Designing a minibinder for a bacterial histidine phosphatase family protein

An arginine stands out on a largely uncharged face of the target, a bacterial protein of the histidine phosphatase family. Helices, strands and loops all contribute to this site, which a 94-residue minibinder meets with its first and fourth helices. Every structure and binding effect described here is computed, and none has been measured.

Target sequence: MDKIAQNQPKTLYLLRHAKSAWDNPKLSDFDRPLNKRGKENLLGLANVAAMLNSPPELIVTSPSRRTLDTSTGFCEGMSTLFKIEEEKELYHASKEEILRRIQKVPEKVQSLLIVGHNPGLEEFISWILLGSIVSIPLKMTTGSFVQMNLNVSLWSEMAPQKATLQLIIPGRFNSKLSI

Starting binder: SKKKMSKKQYKIRIMILEIYIEMIKENVPSDDEDANKFIKLIKQLIKVIKKNPDDSEELEEILQELLELLGTTKNPLIIILIIAVINQIKELLS

Each round makes one or more substitutions in the parent sequence, meaning the best binder so far, and is judged against it.

Round 1. Problem: How would binding to the target shift if the binder took on A84K? Solution: It is predicted to weaken greatly. A84, in helix 4, only grazes the target's strand residues Q166 and L167, and with lysine there the complex cannot be modelled with confidence. A long, charged side chain may not fit so close to the strand, although there are no reliable contacts to confirm this. The parent keeps alanine.

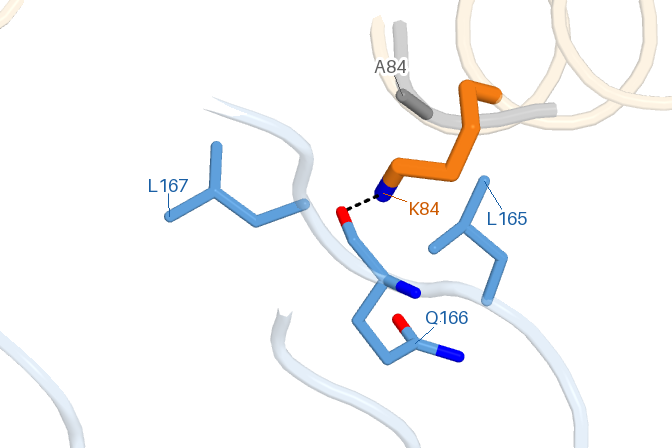
A84K is shown beside target L165, Q166 and L167, with the old side chain in gray, the new one in orange and the target's residues in blue. Only one of the repeated predictions is pictured each time, with dashes for its possible hydrogen bonds; a bond that most other predictions lack is treated as absent in the text.

Round 2. Problem: Is the M15I variant a weaker or stronger partner for the target? Solution: Stronger, the prediction says. In helix 1, methionine and isoleucine both rest against the target's K176, L177 and I179, while elsewhere binder I80 picks up target I136. A stiffer, branched side chain may hold this mostly hydrophobic patch with less loss of freedom, but the unchanged partners leave the cause uncertain. M15I is carried forward.

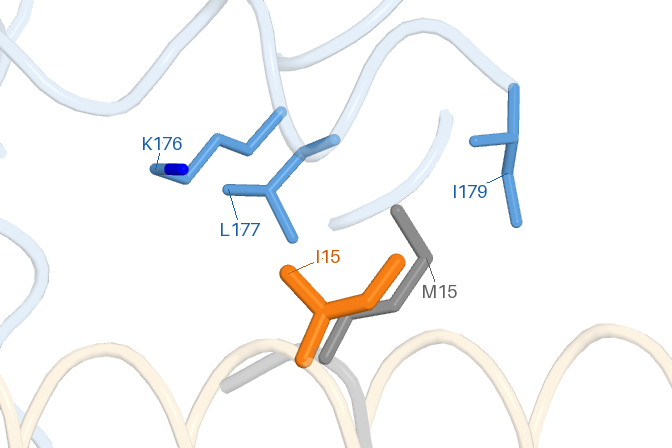
M15I is shown with target K176, L177 and I179.

Round 3. Problem: Is the I12V/Y20H variant worse at binding the target than the parent sequence? Solution: No, it is predicted to be better. Both positions lie in helix 1. Valine keeps the target's M51 and I179 but gives up N47 and L177, and histidine stays against target I168 without tyrosine's hydrogen bond to its backbone. Binder M23, I80 and A84 gain target I168, L138 and L165 respectively, while a few other contacts lapse. Smaller side chains may let the helices settle differently, though neither substitution can be credited alone. Both join the parent.

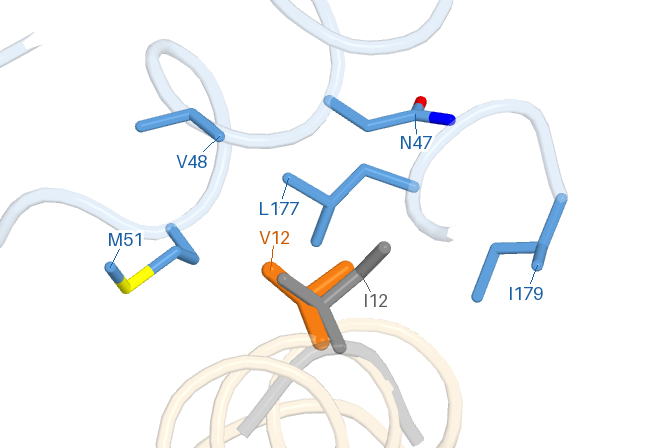
I12V is shown with target N47, V48, M51, L177 and I179.

Round 4. Problem: What would happen to binding if the binder took on I16L/N87Q? Solution: It would likely weaken sharply. Leucine at 16, in helix 1, touches the same target residues as isoleucine, L167 and I169. In helix 4, N87 hydrogen-bonds to target T164 and the L165 backbone, and its own backbone bonds to Q166, whereas glutamine merely leans on Q166. Binder Q88 and E91 also lose hydrogen bonds, and V12 loses target I179. One extra carbon plausibly puts the amide out of register with the strand, but I16L may share the blame. Neither is kept.

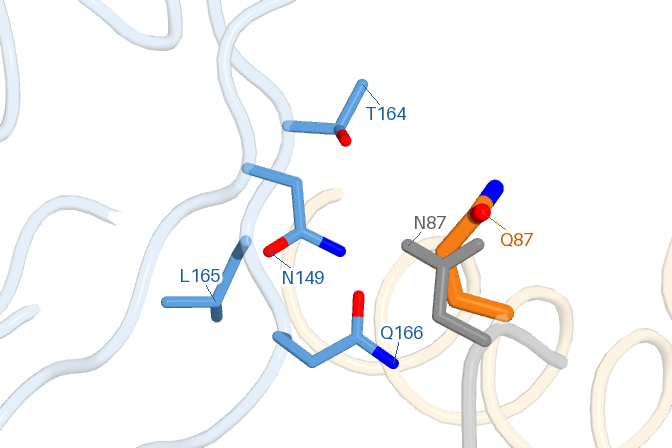
N87Q is shown with target N149, T164, L165 and Q166.

Round 5. Problem: Does E26D make the binder a weaker or stronger partner? Solution: Apparently neither, as modelled. Glutamate at this helix 1 position forms a salt bridge with the target's R172, and the shorter aspartate does too. The long, flexible arginine can presumably reach either acid. The parent retains E26.

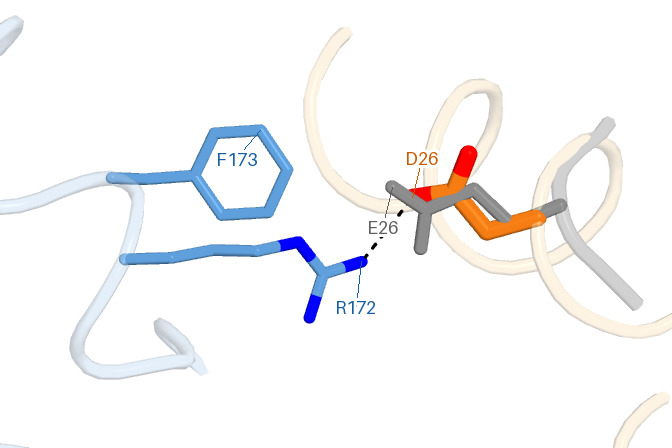
E26D is shown with target R172 and F173.

Round 6. Problem: Does the I19F/L81Y variant bind worse than the parent sequence? Solution: Yes, it is predicted to be far worse. I19 in helix 1 touches the target's F173, and phenylalanine adds I169 and L177. L81 in helix 4 scarcely reaches target I168, while tyrosine lies against both I168 and L138. Elsewhere, binder K8 gains target M51, but M23 loses I168 and E91 loses N53. The added contacts do not explain the decline; one or both rings may crowd the interface or strain the binder. The pair is discarded.

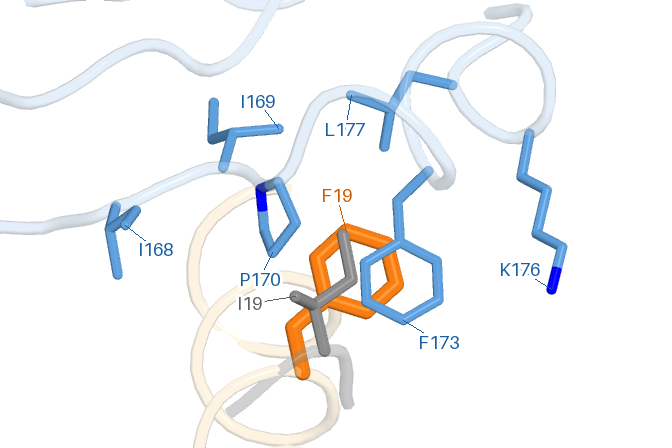
I19F is shown with target I168, I169, P170, F173, K176 and L177.

Round 7. Problem: How would binding shift with M23I/Q88T? Solution: It would probably strengthen, by the computation. Isoleucine at 23, in helix 1, keeps methionine's contact with target P170 and drops I168. Threonine at 88, in helix 4, gives up glutamine's hydrogen bond to the target's Q166 backbone and hardly meets that residue. The gains lie elsewhere: binder V12 reaches target V48, and binder R13 touches L52 and bonds to the M51 backbone. This suggests a better seating of helix 1, though the two effects cannot be separated. Both substitutions are carried forward.

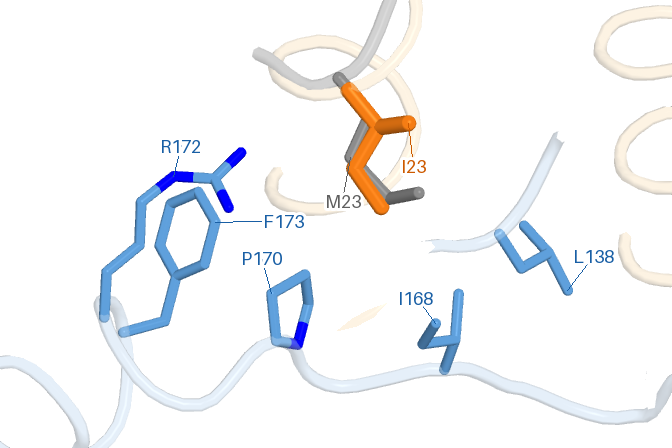
M23I is shown with target L138, I168, P170, R172 and F173.

Round 8. Problem: Is the L77M/I80A variant a weaker or stronger partner for the target? Solution: Neither, according to the prediction. Both positions are in helix 4, and methionine at 77 meets the target's P137 just as leucine does. I80 nestles among target L129, L130, P137, L138 and L165, while alanine only brushes L165. The contacts do not explain why giving up so much hydrophobic packing costs so little. The parent is unchanged.

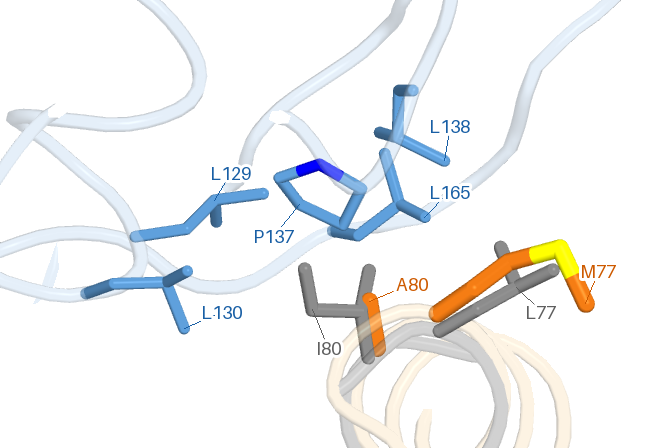
I80A and L77M are shown with target L129, L130, P137, L138 and L165.

Round 9. Problem: Is the A84Y variant a poorer binder than the parent sequence? Solution: Yes, a much poorer one in the model. Alanine now sits against the target's L165 and Q166, and tyrosine shifts to Q166 and L167. Binder N87 gains a hydrogen bond to Q166, but over in helix 1, Q9 loses target M51 and R13 loses its bonds to M51 and N53. Taken with A84K, this suggests that a large side chain here pries the binder out of position. A84 stays.

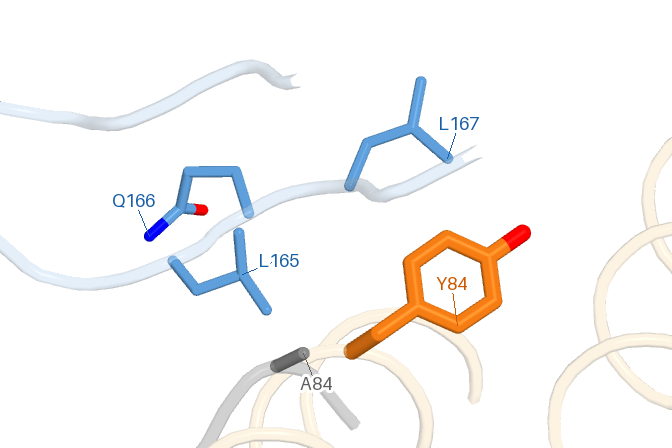
A84Y is shown with target L165, Q166 and L167.

Round 10. Problem: How would binding respond to K8M/I80M? Solution: It is not expected to shift. Methionine at 8, early in helix 1, keeps lysine's contact with target M51 and adds I179, which binder K11 loses. Methionine at 80 keeps four of isoleucine's hydrophobic partners on the target but misses L165. These look like roughly even trades, and neither is adopted.

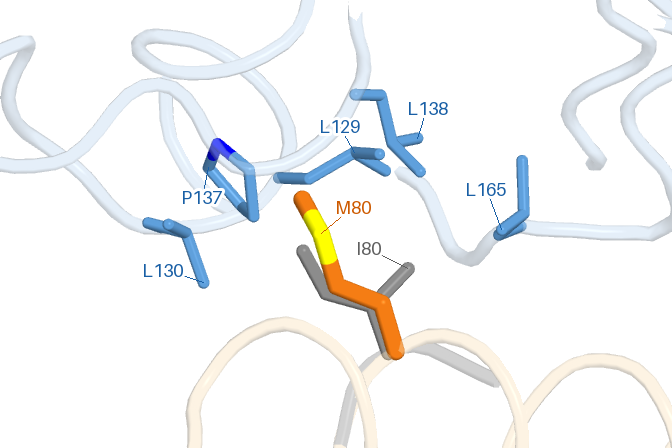
I80M is shown with target L129, L130, P137, L138 and L165.

Round 11. Problem: Is the K11S variant a weaker or stronger partner? Solution: It appears to be neither in the prediction. K11 in helix 1 lies against the target's final residue, I179, whereas serine makes no lasting contact. A lysine resting on a chain end probably contributes little. The parent keeps K11.

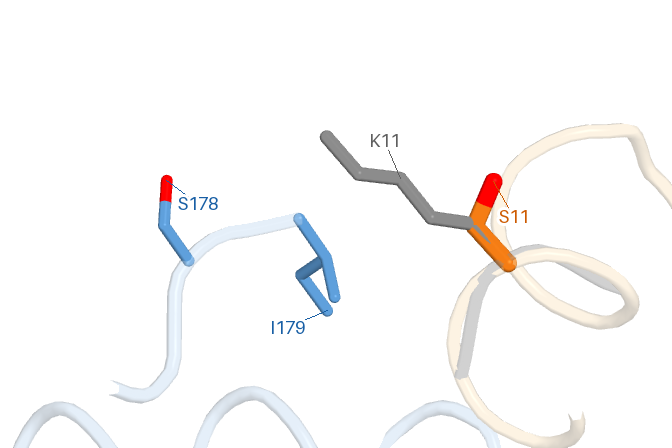
K11S is shown with target S178 and I179.

Round 12. Problem: Is K40S/I80V worse at binding the target than the parent sequence? Solution: No, it is computed to be about equivalent. Position 40, in helix 2, has no steady contact with the target as either lysine or serine. Valine at 80 still meets target L129, L130, P137 and L138, losing only L165, so it seems an adequate stand-in for isoleucine. The parent stands.

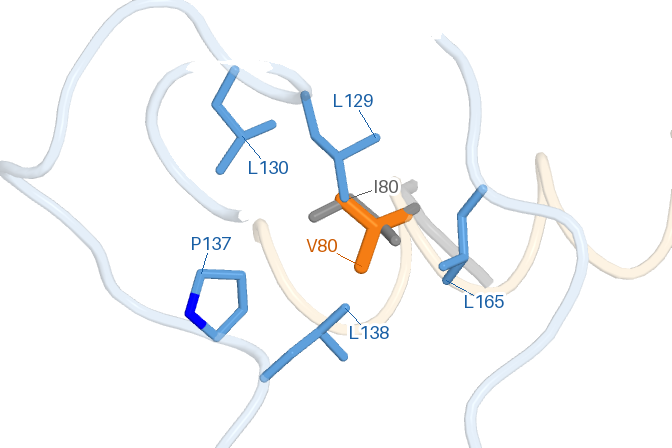
I80V is shown with target L129, L130, P137, L138 and L165.

Round 13. Problem: How would binding shift if the binder took on R13I/I23Y? Solution: The model suggests little change. Isoleucine at 13 forfeits arginine's contact with target L52 and its hydrogen bonds to N53 and the M51 backbone. Tyrosine at 23 keeps target P170, adds L138 and bonds to the backbone of P137 and K139. Binder Q9 and T88 gain hydrogen bonds, while V12, I16 and E22 each lose a contact. Gains and losses may cancel, so neither substitution is shown to be neutral alone. Neither is kept.

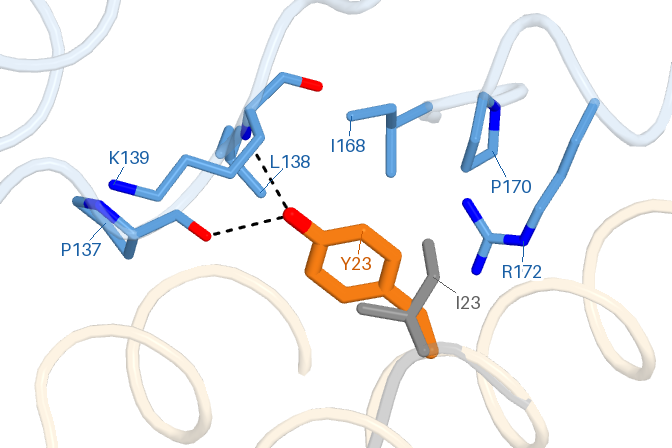
I23Y is shown with target P137, L138, K139, I168, P170 and R172.

Round 14. Problem: Does Q9M give a weaker or stronger partner for the target? Solution: Apparently neither, as computed. Glutamine and methionine both lie against the target's M51 from helix 1. The contact seems to need only a side chain of similar reach, polar or not. Q9 remains.

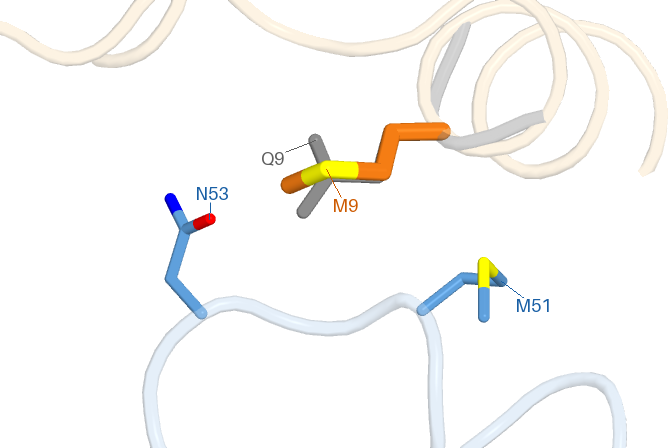
Q9M is shown with target M51 and N53.

Round 15. Problem: Does K11R/L77I bind worse than the parent sequence? Solution: No, predicted binding is much the same. Arginine at 11 touches target I179 as lysine does, and isoleucine at 77 keeps target P137 and adds L138. Both preserve the original chemistry, which probably accounts for the even result. The parent carries on unaltered.

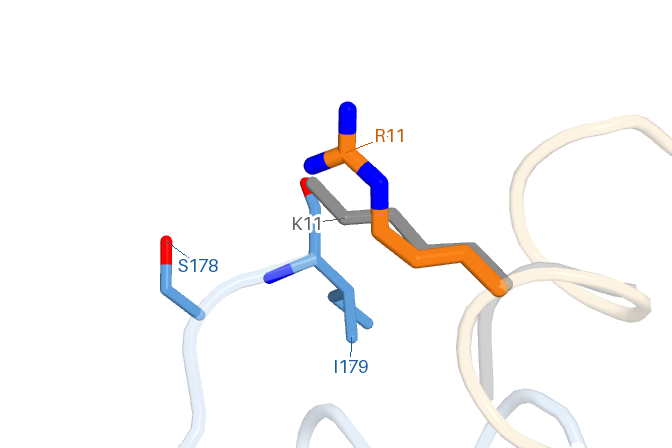
K11R is shown with target S178 and I179.

Round 16. Problem: What would E22D/P76D do to binding? Solution: It would probably leave predicted binding where it is. Either acid at 22, in helix 1, rests against the target's F173. P76 in helix 4 touches target S135, while aspartate hydrogen-bonds to that serine and reaches L130. The new bond may merely replace one with water. Neither substitution is taken up.

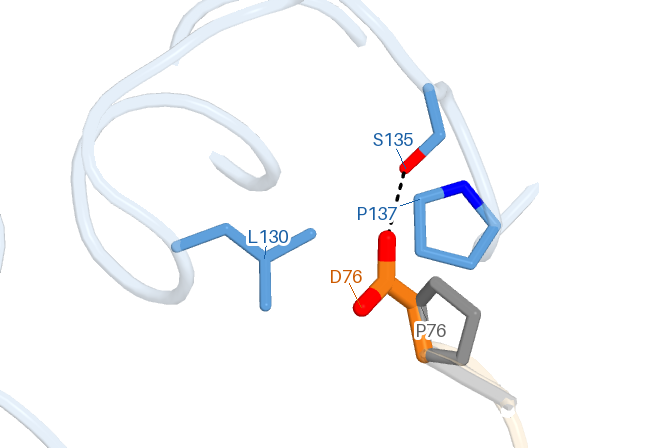
P76D is shown with target L130, S135 and P137.

Round 17. Problem: Is the I80V variant a weaker or stronger partner for the target? Solution: Neither, the calculation indicates. This time valine keeps target L129, L130, L138 and L165 and lets go of P137. Made alone, the substitution supports the view that this hydrophobic patch does not demand an exact fit. The parent keeps I80.

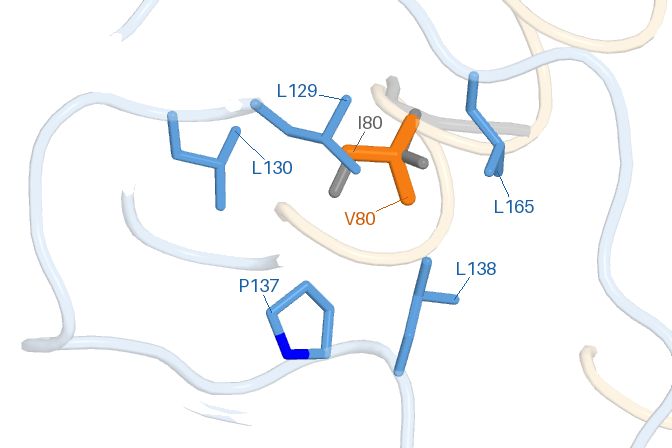
I80V is shown with target L129, L130, P137, L138 and L165.

The best design overall comes from round 7 and carries I12V/M15I/Y20H/M23I/Q88T. It is predicted to bind far better than the starting binder, with a confidently modelled interface.

Final binder: SKKKMSKKQYKVRIIILEIHIEIIKENVPSDDEDANKFIKLIKQLIKVIKKNPDDSEELEEILQELLELLGTTKNPLIIILIIAVINTIKELLS

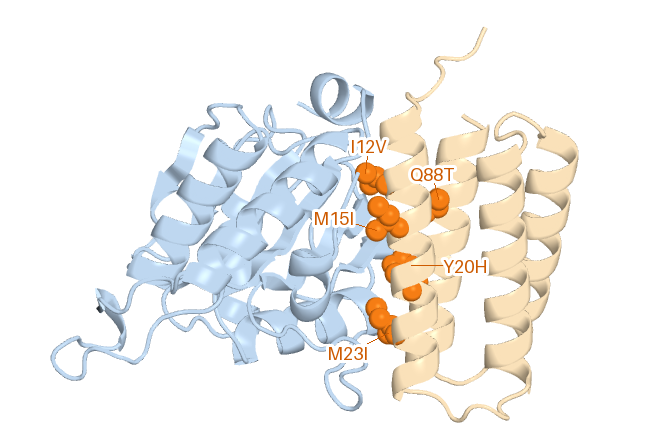
The final complex is shown with the target in pale blue, the binder in pale orange and the side chains that differ from the start as orange spheres.

Against this target, the predictions favor compact hydrophobic side chains along helix 1: V12 against target V48, M51 and I179, I16 against L167 and I169, I19 against I169 and F173, and I23 against P170. They also favor isoleucine over methionine at 15, although it has no steady contact in the final model. Polar links accompany this packing, with binder R13 bonding to target M51 and N53, H20 to the I168 backbone, and an acid of either length at 26 pairing with R172.

On helix 4, the predictions favor a small residue at 84 and asparagine at 87, which bonds to the target's T164 and L165 backbone. Position 80 faces a hydrophobic patch but appears to accept several nonpolar side chains, and positions 9 and 11 in helix 1 are also forgiving. The changes to avoid are large side chains at 84 and the pairs I16L/N87Q and I19F/L81Y. Extra contacts alone do not promise better predicted binding here.